Editing an antibody against a DUF4920 protein

A loop leucine, flanked by a lysine and an isoleucine, marks the spot where our starting antibody Fv meets its target, a DUF4920 domain-containing protein from Bacteroidota. Every structure and outcome here is computed, and nothing rests on a binding measurement.

Target: MLRNLFFLLIMASAVASCNSQPDDTTKETGQPQSFGKLITPDNAIPYAEMVAKMENAESMNVKVKGTVQAVCQAKGCWMNINDAQASNETFVQFEDYGFFMPKDISGREVILEGKVYKEETPVDQLRHFAEDEGKSKEEIEAITEPVEEMKFMATGVLLMPEKRGK

Starting antibody: VH: EVQLVESGGGLVQPGGSLRLSCAASGFNISDYLMHWVRQAPGKGLEWVAVINAYVNRAAYADSVKGRFTISADTSKNTAYLQMNSLRAEDTAVYYCARDFGTNSGALQYWGQGTLVTVSS VL: DIQMTQSPSSLSASVGDRVTITCRASQDIGDDLAWYQQKPGKAPKLLIYSASSLQSGVPSRFSGSGSGTDFTLTISSLQPEDFATYYCQQYKRNVRTFGQGTKVEIK

Here is the predicted structure of the unmutated complex.
Amino acid sequence: MLRNLFFLLIMASAVASCNSQPDDTTKETGQPQSFGKLITPDNAIPYAEMVAKMENAESMNVKVKGTVQAVCQAKGCWMNINDAQASNETFVQFEDYGFFMPKDISGREVILEGKVYKEETPVDQLRHFAEDEGKSKEEIEAITEPVEEMKFMATGVLLMPEKRGK
Amino acid sequence: EVQLVESGGGLVQPGGSLRLSCAASGFNISDYLMHWVRQAPGKGLEWVAVINAYVNRAAYADSVKGRFTISADTSKNTAYLQMNSLRAEDTAVYYCARDFGTNSGALQYWGQGTLVTVSS
Amino acid sequence: DIQMTQSPSSLSASVGDRVTITCRASQDIGDDLAWYQQKPGKAPKLLIYSASSLQSGVPSRFSGSGSGTDFTLTISSLQPEDFATYYCQQYKRNVRTFGQGTKVEIK
Repeated sequence: MLRNLFFLLIMASAVASCNSQPDDTTKETGQPQSFGKLITPDNAIPYAEMVAKMENAESMNVKVKGTVQAVCQAKGCWMNINDAQASNETFVQFEDYGFFMPKDISGREVILEGKVYKEETPVDQLRHFAEDEGKSKEEIEAITEPVEEMKFMATGVLLMPEKRGK
Repeated sequence: EVQLVESGGGLVQPGGSLRLSCAASGFNISDYLMHWVRQAPGKGLEWVAVINAYVNRAAYADSVKGRFTISADTSKNTAYLQMNSLRAEDTAVYYCARDFGTNSGALQYWGQGTLVTVSS
Repeated sequence: DIQMTQSPSSLSASVGDRVTITCRASQDIGDDLAWYQQKPGKAPKLLIYSASSLQSGVPSRFSGSGSGTDFTLTISSLQPEDFATYYCQQYKRNVRTFGQGTKVEIK
């Protein structure tokens, strides 16, 4: 009788899975998620290329692809990114705190749009960030000198799908 | 070369519905934000909606929220504007536009527009 | 929503004049501002993006300046083809807004 009913159920499920809401995010595994300002993945430069371009600049507007190294464990209000090779890190804040990232995205790929810039970060602020990241007391106390860091103020983020085993 | 061609405008009664199409060529619409902008006769530009076809997310002007739906069919490389519960103040030329992509926001390419007239 | 207010609403000028149009945002938009030119019966054309960056193919007599809330479009020496209506537009937020427009007319 109804081999065609199977087809209708698949279509309904696919539609429901593709559309959702929200800010808050949960979502289906394997779909990209958008945070903040709407951005597209096209023409994002690799993280290493952004680092190289910043050798000759104090700041620039950029769309960059990177890998999440760490996320603020309090409420996701900052993250660190690099090129997955752990060579450098770039501290990322979100403009006007208009959105937060999920806490469990370390190792995921992201695309950011915003402004990369150089800033000196004092010791007390570096220790605060390490504490929010969940670093040990010993690791926090090892921070004794300020650093000049390349930082990123993001207006929009795409959290890319997890790698699929297909 | 980038081209945007709107279609589907016409005369419709208040409370009616109409669907506009924006056929894109020279790029994939999943790579850029697609926008609708309208201009009532003798008036200025009013932004209507944006879609990110890559994540299927949209935003709307308050004047059209709940009545208009922007959508995209990436297999046809076409964006749509479904307009419901039309009012006389929706009478305008409707433009489709593509934003810049990288460092997005400015509307780099525009179609020629399609006229929607909402009148008894 | 971020409101954009242009000034003046219209102006009259002669060929060769320096023309200045201002745009004020109701809140800080950084440099997320574009300027467009529109001639009657035509679609708008992008002139300036990121407040001061000139779009490809736009004559160098057009320039933009400003950041934050106050922005200016300048035409250094008005040409006959520059008689048009000019709009600013913010793209700081997903919900975009235009200024009301400035009509530049021949004196």

Numbering runs sequentially along each chain. Each mutant is compared with the parent sequence, the best design so far.

Q: Light-chain K92, in CDR-L3, forms a salt bridge with target E95. Does K92->R damage the interface?

A: No, predicted binding benefits, and the edit is kept. Arginine retains the bridge, perhaps with better geometry from its broad charged tip. Elsewhere, light-chain D31 gains a hydrogen bond to target N61, while heavy-chain N103 loses contacts there.

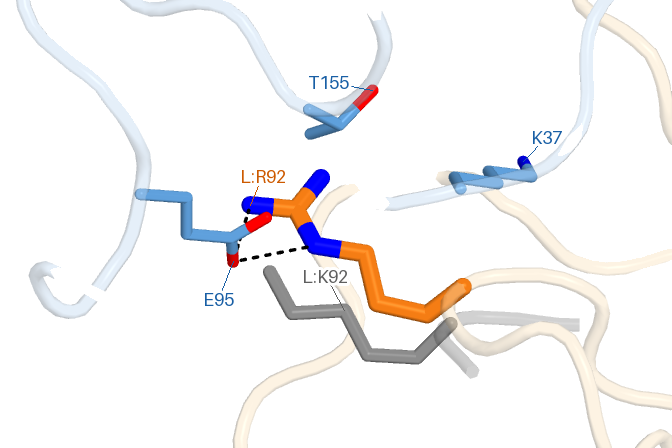
Light-chain K92->R near target K37, E95 and T155, with the old side chain gray, the new orange and target residues blue. Here and below, any dashes link polar atoms that lie close in one sampled model; the discussion ignores those that don't recur across predictions.

Q: Light-chain Y91 hydrogen-bonds through its backbone to target K37. Is Y91->K at least as good as the parent sequence?

A: No, its predicted binding falls short. The backbone bond survives, so the cost may come from putting another positive charge beside the target's lysine.

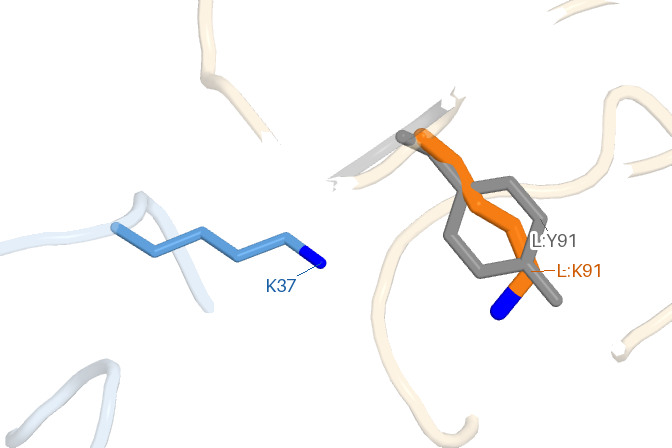
Light-chain Y91->K beside target K37.

Q: Heavy-chain Y32, in CDR-H1, only grazes target T40, D42 and N43. Is binding preserved, improved or reduced after Y32->K?

A: Improved, in the prediction, and the edit stays. Lysine forms a salt bridge with target D42, probably putting an underused position to work. Light-chain D31 also gains a bridge to target K115.

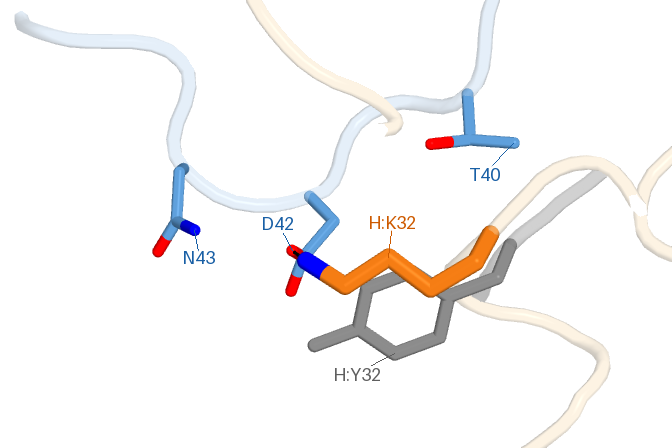
Heavy-chain Y32->K with target T40, D42 and N43.

Q: Heavy-chain G101, in CDR-H3, makes a backbone hydrogen bond to target K63. Is G101->N a neutral change?

A: Yes, predicted binding is about the same, and glycine stays. Asparagine loses that bond and merely brushes target D42 and N43, suggesting the bond contributes little.

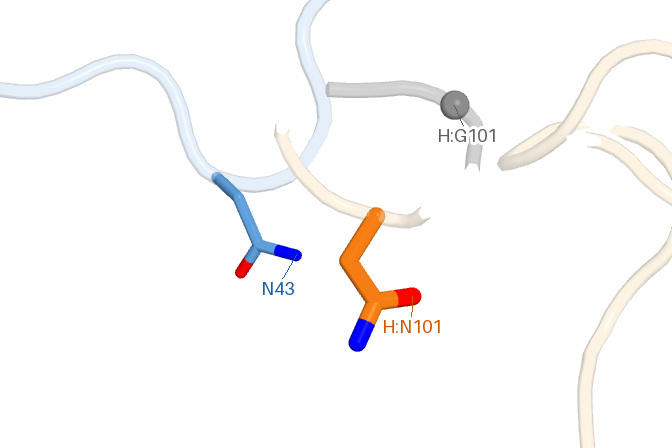
Heavy-chain G101->N near target N43, with the old binder overlaid on the new pose.

Q: Heavy-chain D31 contacts target T40 and D42, and heavy-chain L33 rests against target L38. Light-chain R93 pairs with target D96, while light-chain N94 hydrogen-bonds to the target backbone at G36 and L38. Do heavy-chain D31->H and L33->Y, plus light-chain R93->K and N94->F, harm the interface?

A: Yes, predicted binding suffers badly, and no reliable pose emerges. Larger rings may crowd target L38, but no single edit can be blamed.

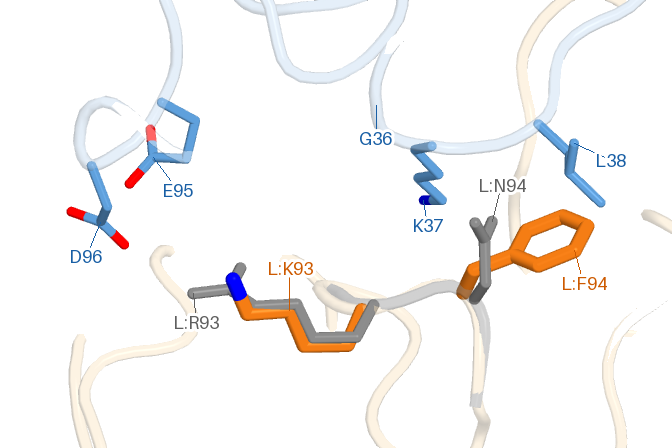
Light-chain N94->F and R93->K overlaid on the parent pose, near target G36, K37, L38 and D96.

Q: Heavy-chain L33 touches target L38, and heavy-chain N103 meets target N61 and V62. Light-chain D31 engages target N61 and K115, while light-chain R96 lies near the similarly charged target K37. Can heavy-chain L33->F and N103->S, with light-chain D31->L and R96->W, match the parent sequence?

A: No, the prediction falls far short, without a trustworthy placement. Lost polar contacts and added bulk plausibly outweigh any relief from repulsion.

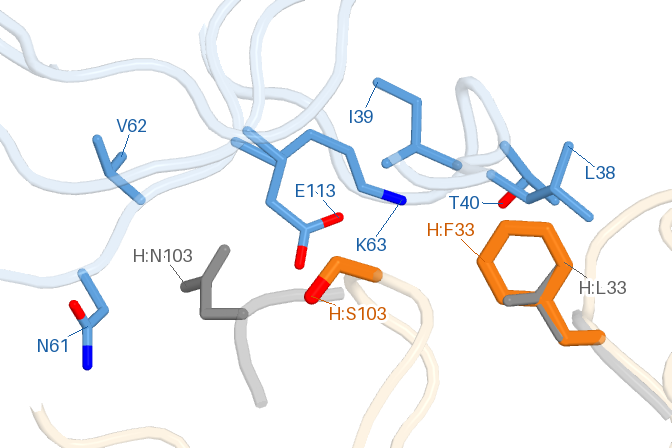
Heavy-chain N103->S and L33->F overlaid on the parent pose, near target L38, N61 and V62.

Q: Heavy-chain R57, in CDR-H2, leans on target L38. Does R57->E preserve, improve or reduce binding?

A: Predicted binding is preserved, and the parent sequence stands. Glutamate hardly reaches the leucine, but new hydrogen bonds from heavy-chain N103 to target V62 and E113 may compensate.

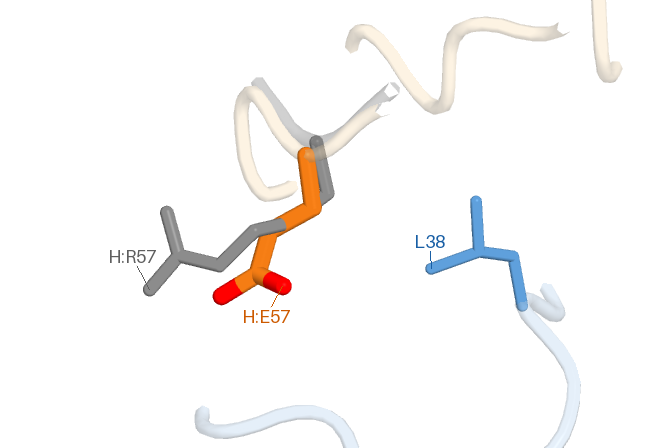
Heavy-chain R57->E beside target L38.

Q: Heavy-chain S30 skims target T40, heavy-chain N52 touches target L38 and bonds to the I39 backbone, and heavy-chain T102 meets target N43. Light-chain G30 has no steady partner. Is combining heavy-chain S30->N, N52->F and T102->E with light-chain G30->D neutral?

A: No, it is predicted to be beneficial, and all four edits carry forward. The phenylalanine covers target L38, T40 and L158, and the glutamate's backbone bonds to target N43. The aspartate bonds to target N61 and pairs with K115, while the new asparagine finds no lasting contact. Heavy-chain D31 loses its contacts, including an unfavorable approach to target D42. Better nonpolar packing and charge pairing could both contribute, though their shares are unknown.

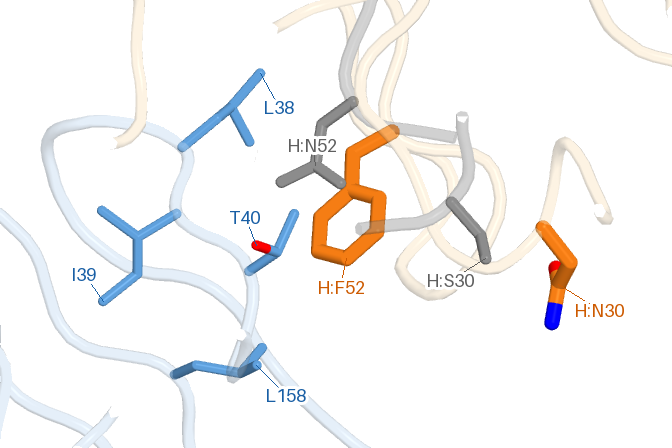
Heavy-chain N52->F and S30->N with target L38, I39, T40 and L158.

Q: Light-chain Y91 still offers its backbone to target K37. Does Y91->L damage the interface?

A: No, predicted binding holds, though tyrosine is retained. The backbone bond persists. Since leucine is tolerated, lysine's earlier penalty probably reflects its charge more than the missing ring.

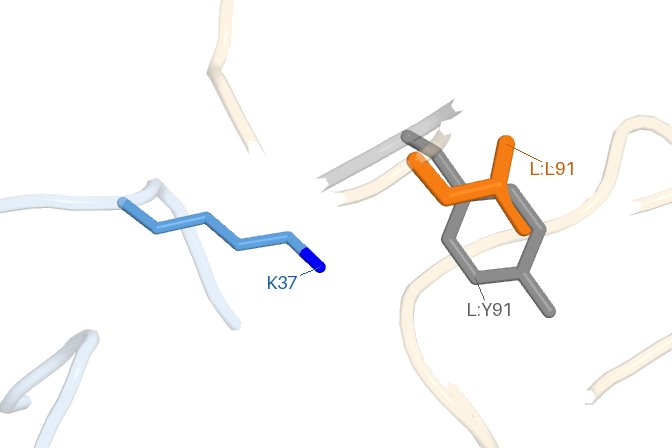
Light-chain Y91->L beside target K37.

Q: Heavy-chain V50 and F52 touch target L38, heavy-chain Y54 lies against target P32, L158 and P161, and light-chain D30 engages target N61 and K115. Do heavy-chain V50->F, F52->Q and Y54->N, with light-chain D30->L, clear the bar set by the parent sequence?

A: No, predicted binding is far worse, and the pose is uncertain. Replacing aromatic rings with amides likely weakens the nonpolar patch, though the other edits may also hurt.

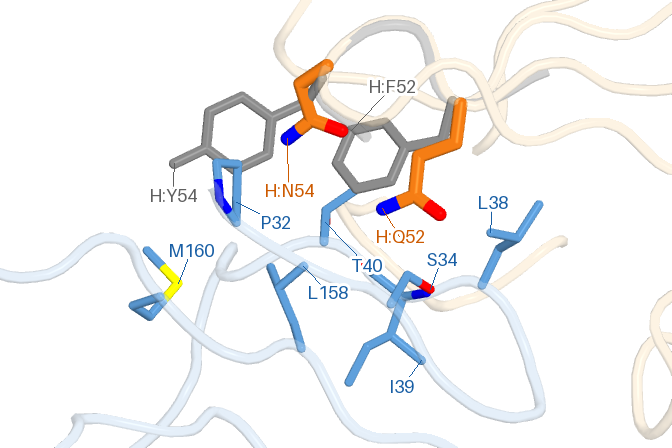
Heavy-chain F52->Q and Y54->N overlaid on the parent pose, near target P32, L38 and L158.

Q: Heavy-chain L33 and F52 contact target L38 and T40, heavy-chain R57 now hydrogen-bonds to target S34 and G36, and light-chain R92 pairs with target E95. How does binding fare after heavy-chain L33->S, F52->Y and R57->G, plus light-chain R92->L?

A: It is greatly reduced in the prediction, and the antibody shifts. Tyrosine contacts target L38, I39 and T40, but serine, glycine and leucine scarcely reach the target. Lost packing, hydrogen bonds and charge pairing probably add up.

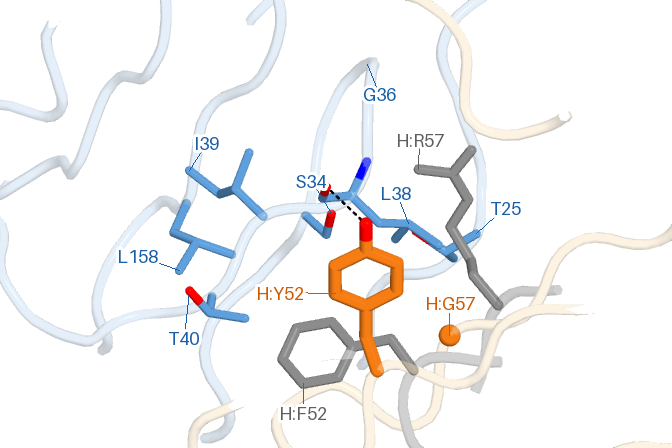
Heavy-chain F52->Y and R57->G with target S34, G36, L38, I39 and T40.

Q: Heavy-chain K32 and light-chain R92 bridge to target D42 and E95, respectively. Heavy-chain F52 covers target L38, and heavy-chain V55 lines target P32 through S34. Are heavy-chain K32->P, F52->W and V55->N, with light-chain R92->Q, neutral together?

A: No, they are predicted to be severely detrimental, leaving no dependable pose. Removing the bridging charges is one plausible cause, and proline or tryptophan may also fit poorly.

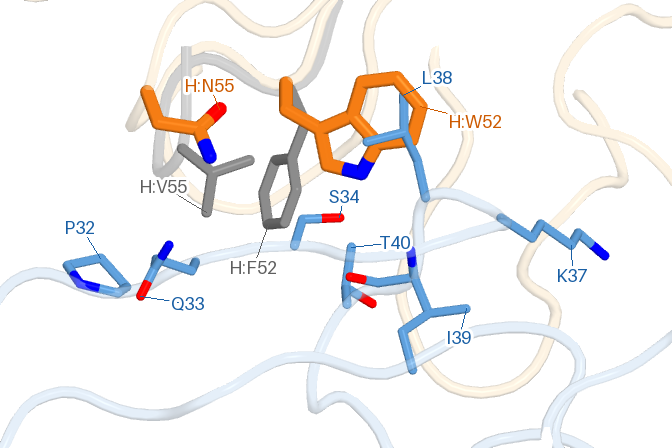
Heavy-chain F52->W and V55->N overlaid on the parent pose, near target P32, Q33, S34 and L38.

Q: Heavy-chain K32 and E102 contact target D42 and N43, while light-chain D30 and R92 pair with target K115 and E95. Does reverting them, through heavy-chain K32->Y and E102->T and light-chain D30->G and R92->K, hurt?

A: Yes, predicted binding suffers. The bridge to target E95 remains, but those to D42 and K115 vanish, and heavy-chain F52 slips off target L38. The ring alone seems insufficient to sustain the earlier gains.

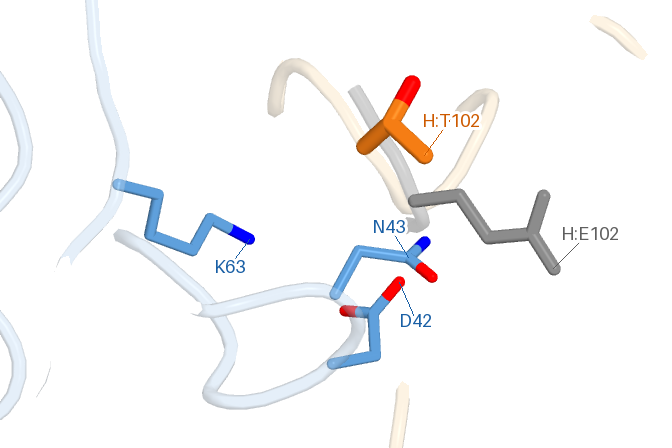
Heavy-chain E102->T with target D42, N43 and K63.

Q: Heavy-chain V55 lines target P32 through S34, and heavy-chain S104 bonds to target E113. Light-chain Y91 bonds to target K37, and light-chain R93 bridges target E95 and D96. Do heavy-chain V55->I and S104->N, with light-chain Y91->H and R93->E, measure up to the parent sequence?

A: No, modelled binding falls short. Asparagine adds hydrogen bonds to target K37, T40 and K63, but the arginine's bridges disappear and packing on target L38 thins. Placing glutamate near an acidic patch may help outweigh the new bonds.

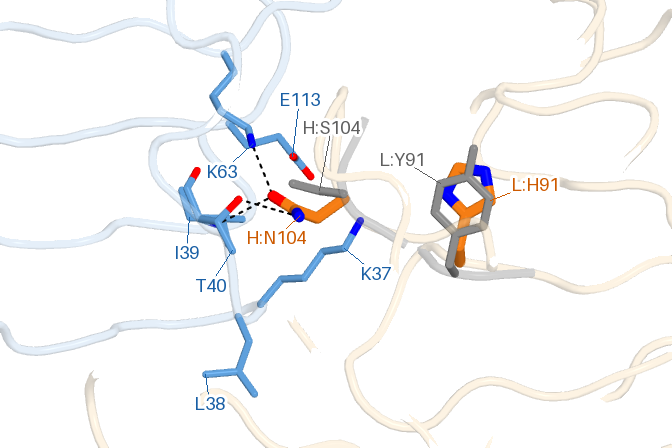
Heavy-chain S104->N and light-chain Y91->H with target K37, T40, K63 and E113.

Q: Heavy-chain V50 sits against target L38. Is binding preserved, improved or reduced by V50->P?

A: Reduced, as computed. Proline makes only glancing contact, and heavy-chain F52 also loses target L38. Proline's constrained backbone may distort the surface cradling that leucine.

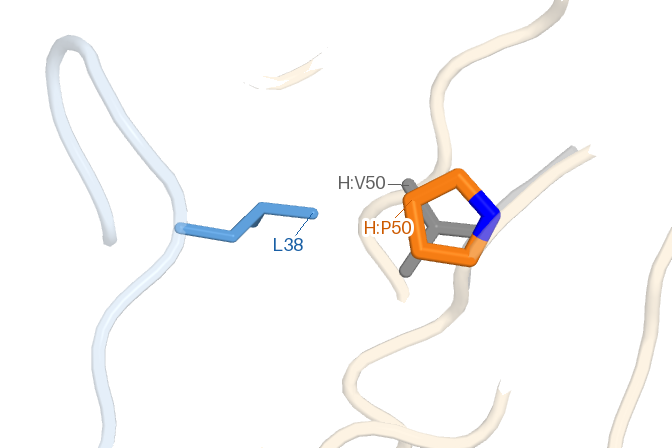
Heavy-chain V50->P beside target L38.

Q: Light-chain N94 bonds to the target backbone at G36 and L38 and nestles against K37 and L38. Is N94->G neutral?

A: No, it is predicted to be detrimental. Glycine loses those bonds, and heavy-chain packing on target L38 and L158 diminishes, suggesting that asparagine helps seat both chains.

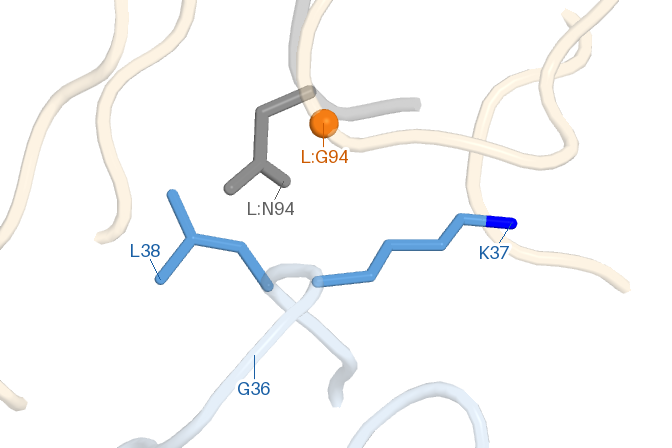
Light-chain N94->G with target G36, K37 and L38.

The best design carries heavy-chain S30->N, Y32->K, N52->F and T102->E, plus light-chain G30->D and K92->R. Its interface is confidently modelled, and its predicted binding is far better than at the start.

Final antibody: VH: EVQLVESGGGLVQPGGSLRLSCAASGFNINDKLMHWVRQAPGKGLEWVAVIFAYVNRAAYADSVKGRFTISADTSKNTAYLQMNSLRAEDTAVYYCARDFGENSGALQYWGQGTLVTVSS VL: DIQMTQSPSSLSASVGDRVTITCRASQDIDDDLAWYQQKPGKAPKLLIYSASSLQSGVPSRFSGSGSGTDFTLTISSLQPEDFATYYCQQYRRNVRTFGQGTKVEIK

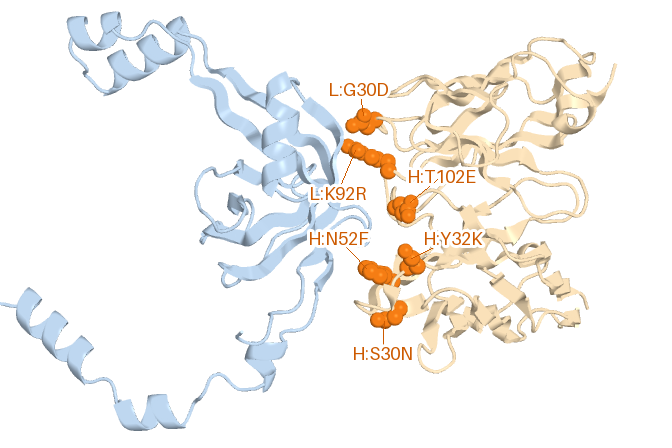
The final complex, with the target pale blue, the antibody pale orange and changed side chains as orange spheres.

The predictions favor a nonpolar cradle for target L38, built from heavy-chain L33, V50 and aromatic F52, with heavy-chain Y54 and V55 extending over the target's P32 and L158 patch. Alongside it, they favor an amide at light-chain 94 to hydrogen-bond to the target backbone.

Around that core, they favor complementary charges: heavy-chain K32 for target D42, light-chain R92 and R93 for target E95 and D96, and a light-chain aspartate near target K115. Light-chain 91 accepts tyrosine or leucine. The predictions argue against lysine there, proline at heavy-chain 50, glycine at light-chain 94, and combinations that disturb the cradle while giving up salt bridges.